Interviewer: The target is a HIT domain-containing protein: MDYEQLKIKSYKHWDLYLHENQCYLGRVFLLLKNETGVEDFLAIEGEARDEFFRIGIDVKIALKTLFQPDKMNYAALSNTSPAIHVHIVPRYQDEREFAGVLFKDTRWGSNYAPYDRSFELEESVLFKIRDALKEQL

The starting minibinder is: NARIERLIRQVQKSLRSLARLGDEKSIRKLQKWREEFRRILEQKDGRSDDKVIEELRKLLQAIQVYLALQD

Predicted starting complex, target first:
Amino acid sequence: MDYEQLKIKSYKHWDLYLHENQCYLGRVFLLLKNETGVEDFLAIEGEARDEFFRIGIDVKIALKTLFQPDKMNYAALSNTSPAIHVHIVPRYQDEREFAGVLFKDTRWGSNYAPYDRSFELEESVLFKIRDALKEQL
Amino acid sequence: NARIERLIRQVQKSLRSLARLGDEKSIRKLQKWREEFRRILEQKDGRSDDKVIEELRKLLQAIQVYLALQD
């Protein structure tokens, strides 16, 4: 898959992507547009910092509108990548249905990780989630 | 060109991170992106700095998105 197909929106300082693994319905991440090599999330300054929080609020509202998550998790880990990126992970106490598929947060009440890496979803449903988020943003 | 040097270092670092994953899909991605990186570097003196920057930025983005998906 061309992962650029999972881009939801490009902002001045960040790109928003749908995560390909939707074991948490609506999971996305923000990737910093950064050529300076800054790798510490807390070192982000100025417009990039301000924009991150504006995008985060917009994404939270969009996810609430679409899927009514019971909690949100925000994770700046960068264990596999030197690039600054932040996962935005909606969490669900009960099942949700979208596009004919049932989504269940099997880890509700606990850390979102380790998540189900074997979760599979038809590409058409994945793109419907992407498109629903695009419409809200 | 300092911007090109920074992008090269970032691509190198991201490829090293990718090399640590070890699964079949990541190994195929690593092989593909190492070859593309080599091509960009071999051709850079025959191209404008802006073209080289565009190619390096696209490559870096592709690697970083893949790595974020694994995190």

Designer: All structures and binding outcomes here are computed predictions, not measurements.

Interviewer: The first trial is Arg3Ser/Val65Arg/Leu69Arg. Binder Arg3 pairs with target Glu35, Val65 touches target Tyr17, and Leu69 sits among target Tyr3, His19, Glu20 and Phe29. Does this disrupt association?

Designer: Yes, severely, by prediction. No reliable bound arrangement emerges. Two charges may be hard to accommodate at these packed sites, but no substitution is isolated. The start remains the incumbent.

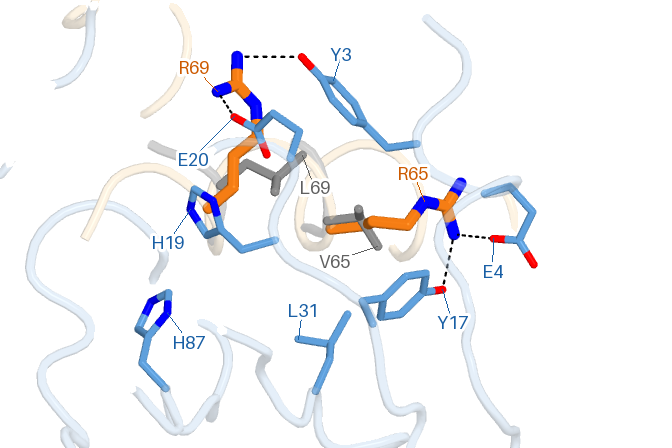
Leu69Arg and Val65Arg near target Tyr3, Tyr17 and His19, with old side chains gray, new ones orange and target residues blue. These views use one predicted model apiece and draw its polar contacts as dashes; the text counts only contacts that most of the models share.

Interviewer: Binder Gln10 touches target Glu35 and Gly37, hydrogen-bonding to the former's backbone, and Ala68 meets target Phe29 and His85. Does Gln10Leu/Ala68Ile hold on as well?

Designer: Yes, even better in the model, and it becomes the incumbent. Leu10 keeps only the Glu35 packing, while Ile68 also reaches target Leu31. Fuller hydrophobic packing may help, though either substitution could be responsible.

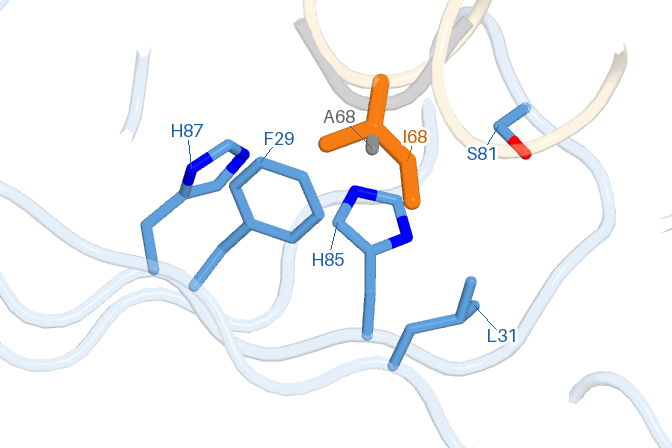
Ala68Ile near target Phe29, Leu31 and His85.

Interviewer: Binder Leu7 touches target Glu35, and Gln61 hydrogen-bonds to target Asp15 and Tyr17. Would Leu7Val/Gln61Ile make binding worse or better?

Designer: Worse, by prediction. The shorter Val7 loses steady contact, and Ile61 only grazes the target. Its nonpolar side chain cannot replace glutamine's hydrogen bonds, which probably contributes.

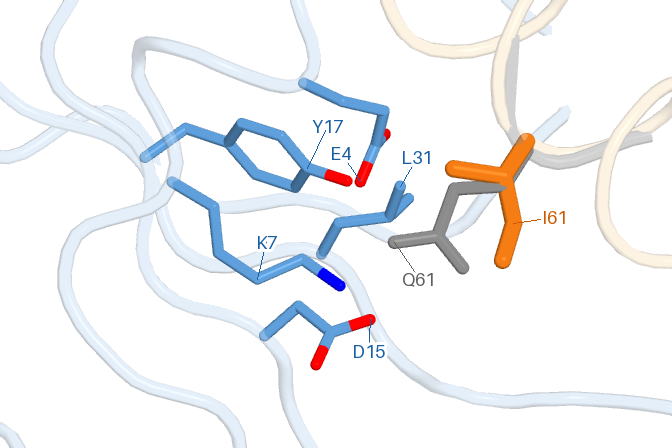
Gln61Ile near target Asp15 and Tyr17.

Interviewer: Binder Lys13 pairs with target Glu39, Gln64 touches target Ala83, and Leu69 meets target Tyr3, His19 and Glu20. Where does Lys13Ile/Gln64Phe/Leu69Met stand against the incumbent?

Designer: About level in predicted binding, so it is not kept. Phe64 adds target Leu31 and Pro82, and Met69 adds target Phe29, but Ile13 loses the salt bridge. Gains and losses may cancel.

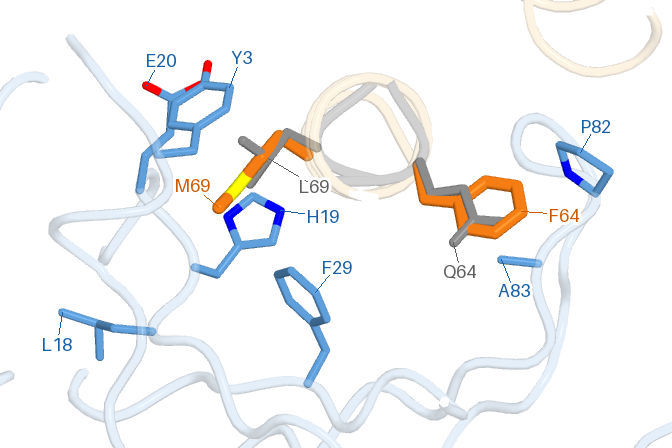
Leu69Met and Gln64Phe near target Phe29, Pro82 and Ala83.

Interviewer: Binder Ile68 rests against target Phe29, Leu31 and His85. Estimate whether Ile68Leu improves, impairs or maintains binding.

Designer: It likely impairs it. Leu68 misses Leu31 in this model. The two side chains are the same size, so isoleucine's branching near the backbone apparently fits better.

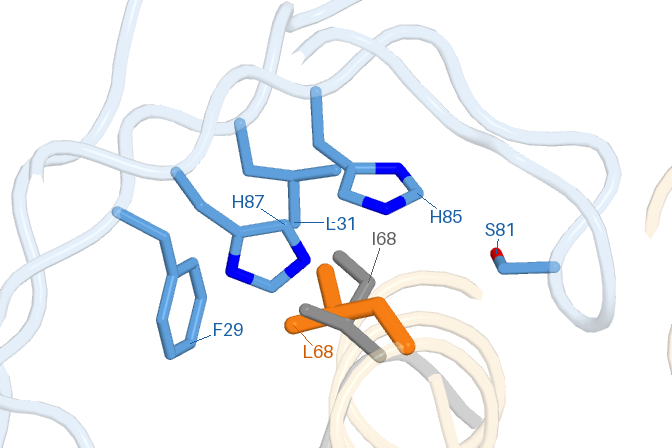
Ile68Leu near target Phe29, Leu31 and His85.

Interviewer: Binder Leu7 touches target Glu35, Leu67 lies against target Thr80 and Ser81, and Leu69 adjoins target His19. Does Leu7Arg/Leu67Phe/Leu69Tyr disrupt association?

Designer: Yes, the predicted loss is large. Yet Arg7 pairs with Glu35, Phe67 keeps its neighbors, and Tyr69 hydrogen-bonds to target Leu18's backbone. Binder Leu10 loses its Glu35 contact, but the contacts hardly explain such a drop.

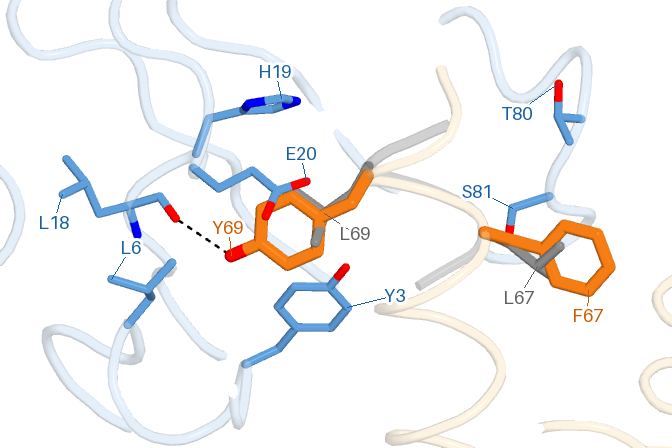
Leu69Tyr and Leu67Phe near target Leu18, Thr80 and Ser81.

Interviewer: Binder Arg57 forms a salt bridge with target Glu35. Does Arg57Glu still hold on as well?

Designer: No, it is predicted to hold less well. Glu57 makes no lasting contact, and binder Leu7 and Leu10 also leave Glu35, as contacts shift toward target Asn34. Repulsion between the two carboxylates is a likely cause.

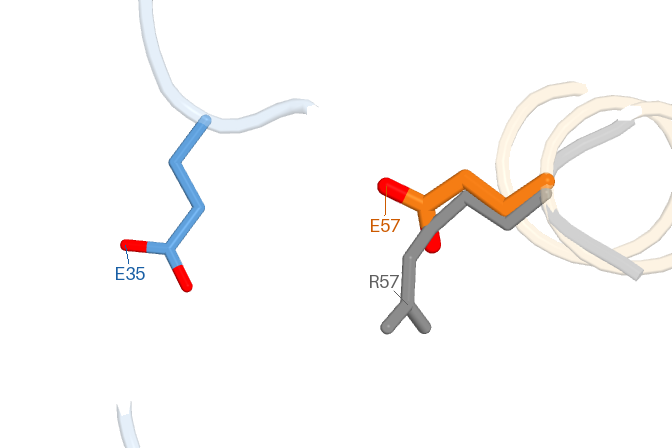
Arg57Glu near target Glu35.

Interviewer: Binder Leu69 nestles against target Tyr3, His19 and Glu20. Hypothetically, would Leu69Gln bind worse or better?

Designer: Better, by prediction, and it becomes the incumbent. Gln69 touches target Tyr3, His19 and Phe29 and hydrogen-bonds to the backbones of target Leu18 and Glu20, while its own backbone bonds to His19. Its amide seems to satisfy polar groups that leucine can only cover.

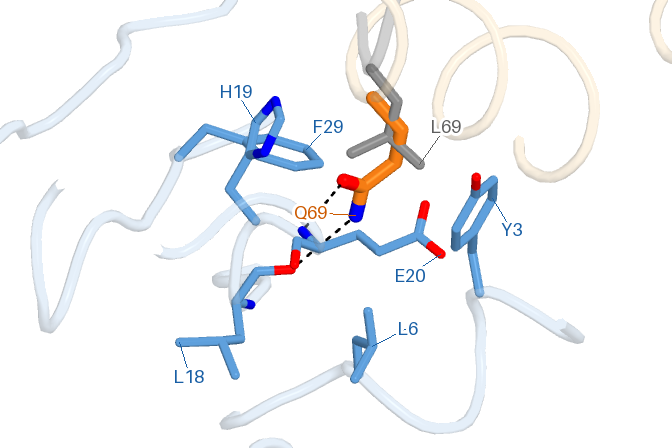
Leu69Gln near target Leu18, His19 and Glu20.

Interviewer: Binder Arg57 both leans on and pairs with target Glu35. Where does Arg57Lys stand?

Designer: About level in modelled binding, so Arg57 stays. Lysine keeps both interactions, suggesting that positive charge matters more here than arginine's shape.

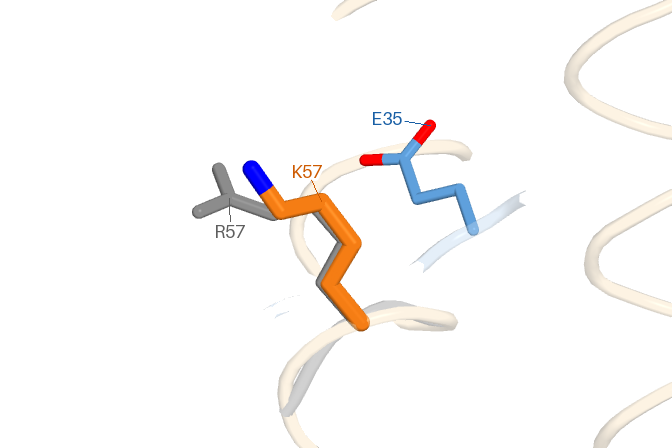
Arg57Lys near target Glu35.

Interviewer: Binder Lys25 hydrogen-bonds to target Tyr3, Leu67 touches target Thr80 and Ser81, and Gln69 bonds to target Leu18 and Glu20. What is your estimate for Lys25Tyr/Leu67Ile/Gln69Tyr?

Designer: I expect greatly impaired binding. Tyr25 loses contact, Ile67 keeps its neighbors, and Tyr69 retains the Leu18 bond but not those to target His19 and Glu20. The missing hydrogen bonds may contribute, though the substitutions cannot be separated.

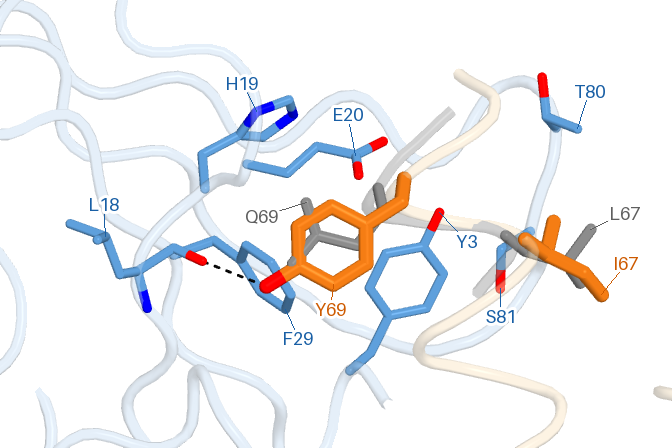
Gln69Tyr and Leu67Ile near target Leu18, Glu20 and Thr80.

Interviewer: Binder Arg3 and Leu10 engage target Glu35, while Ser14 brushes target Pro82. Does Arg3Tyr/Leu10His/Ser14Trp disrupt association?

Designer: Yes, strongly, in the prediction. Tyr3 trades the salt bridge for a hydrogen bond, His10 only skims target Gly37, and Trp14 lies on target Pro82 and Ala83. Binder Leu67 loses target Thr80. A looser hold around Glu35 may outweigh the new packing.

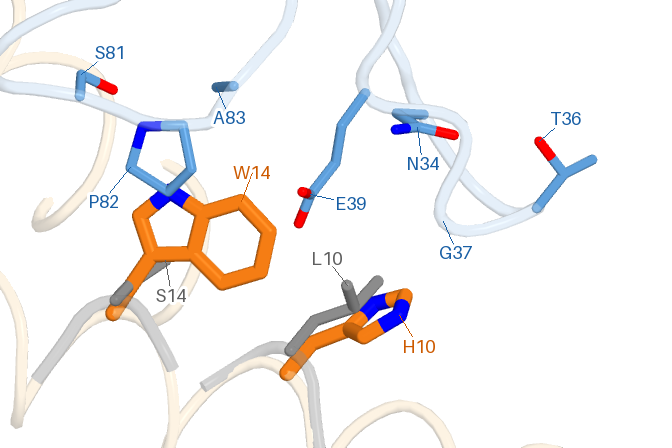
Leu10His and Ser14Trp near target Gly37, Pro82 and Ala83.

Interviewer: Binder Leu7 touches target Glu35, Val65 meets target Tyr3 and Tyr17, and Gln69 bonds to the target backbone. Does Leu7Tyr/Val65Ile/Gln69Met hold on as well?

Designer: No, less well in the model. Tyr7 contacts target Asn34 instead, Ile65 keeps both tyrosines, and Met69 lacks the amide's bonds. Binder Arg3 and Lys13 also lose their salt bridges, so reduced polar pairing is a plausible cause.

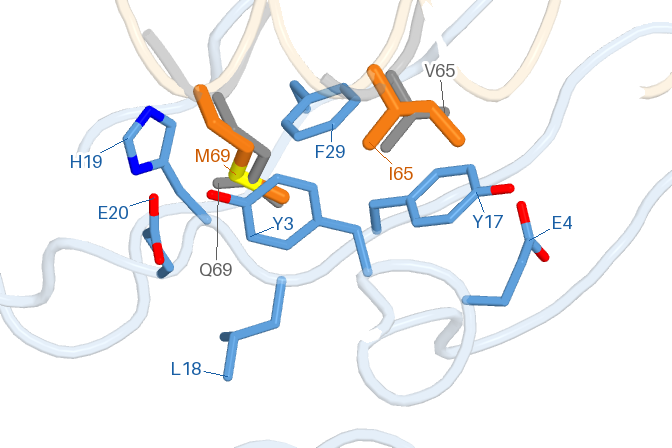
Gln69Met and Val65Ile near target Tyr3, Tyr17 and Glu20.

Interviewer: The binder's own Glu35, in its second helix, has no stable target contact. Would Glu35Ala bind worse or better?

Designer: Neither, by prediction, and it is not kept. Ala35 makes no stable contact either, probably because it lies outside the interface.

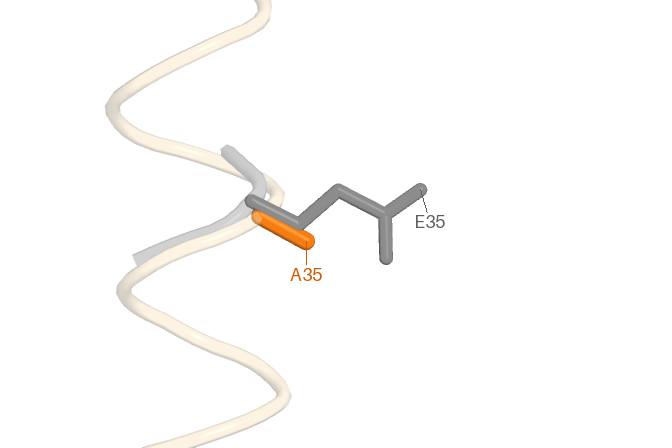
Binder Glu35Ala, with no target residue close enough to draw.

Interviewer: Binder Leu67 touches target Thr80 and Ser81, Ile68 meets target Phe29, Leu31 and His85, and Gln70's backbone bonds to target Arg117. Where does Leu67Lys/Ile68Leu/Gln70Asp stand?

Designer: Far behind the incumbent in predicted binding. Lys67 swaps packing for a bond to Thr80's backbone, Leu68 keeps all three neighbors this time, and Asp70 gains a salt bridge to Arg117. Lost packing at 67 may add to the cost Ile68Leu shows alone.

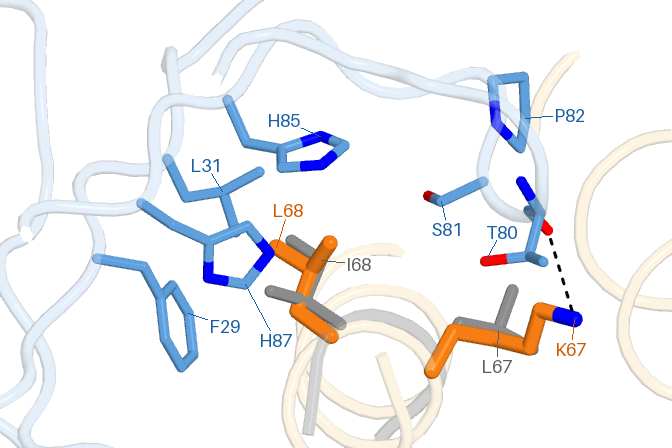
Ile68Leu and Leu67Lys near target Phe29, Leu31 and Thr80.

Interviewer: Binder Lys25 hydrogen-bonds to target Tyr3. Estimate whether Lys25Arg improves, impairs or maintains binding.

Designer: It is expected to maintain it, so Lys25 stays. Arg25 keeps the bond and adds a salt bridge to target Glu20, which perhaps gains little because water competes for both charges.

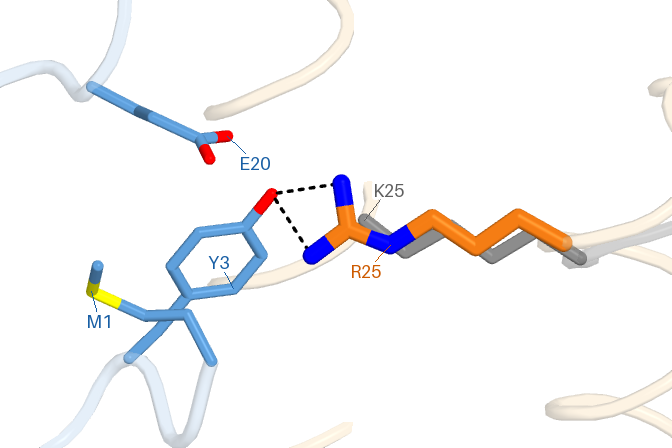
Lys25Arg near target Tyr3 and Glu20.

Interviewer: Binder Ser48 and Asp49 make no steady target contact, while Asp71 bonds through its backbone to target His19, Arg27 and Tyr115. Does Ser48Pro/Asp49Pro/Asp71Glu disrupt association?

Designer: No, predicted association is promoted, and this becomes the incumbent. Glu71 keeps those bonds and adds others to target His85, His87 and the backbones of target Thr80 and Ser81. Its extra methylene probably brings the carboxylate within reach. The prolines stay off the target but could stiffen the start of the third helix, so the credit may be shared.

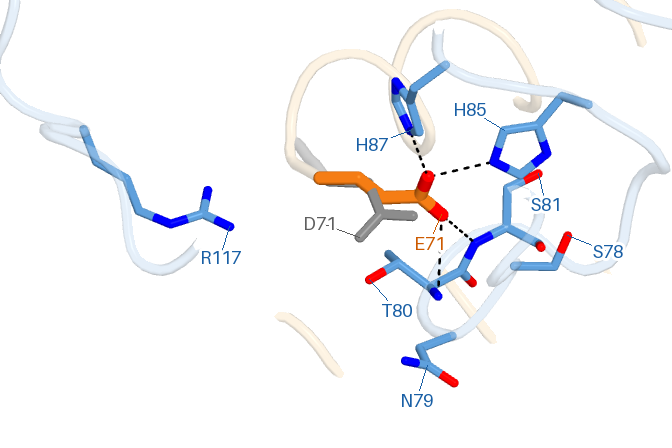
Asp71Glu near target Thr80, Ser81, His85 and His87.

Interviewer: Which design is best overall?

Designer: The one carrying Gln10Leu/Ser48Pro/Asp49Pro/Ala68Ile/Leu69Gln/Asp71Glu, predicted to bind far better than the start, with a confidently modelled interface: NARIERLIRLVQKSLRSLARLGDEKSIRKLQKWREEFRRILEQKDGRPPDKVIEELRKLLQAIQVYLIQQE

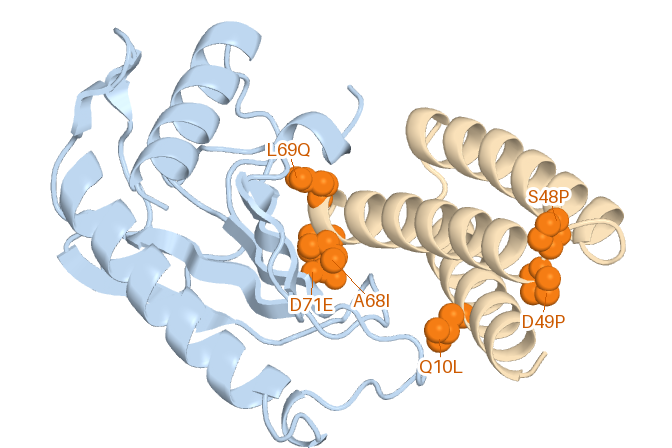
The whole final complex, target pale blue and binder pale orange, with side chains that differ from the start as orange spheres.

Interviewer: What does this target want from a binder?

Designer: The predictions favor an interface centered on the binder's third helix and tail. The clearest preferences are isoleucine at 68, against target Phe29, Leu31 and His85, and glutamine at 69, bonding to the target backbone. Combined substitutions suggest, less firmly, glutamate at 71 for the target's histidines, leucine at 67 and a hydrogen-bonding side chain at 61.

Around target Glu35, they favor arginine or lysine at binder position 57, with Arg3, Leu7 and Leu10 apparently in support. They disfavor a negative charge at 57 and leucine at 68. Every combination with arginine or tyrosine at 69, or replacing Leu67, also fares far worse, so these are best avoided even when they add contacts.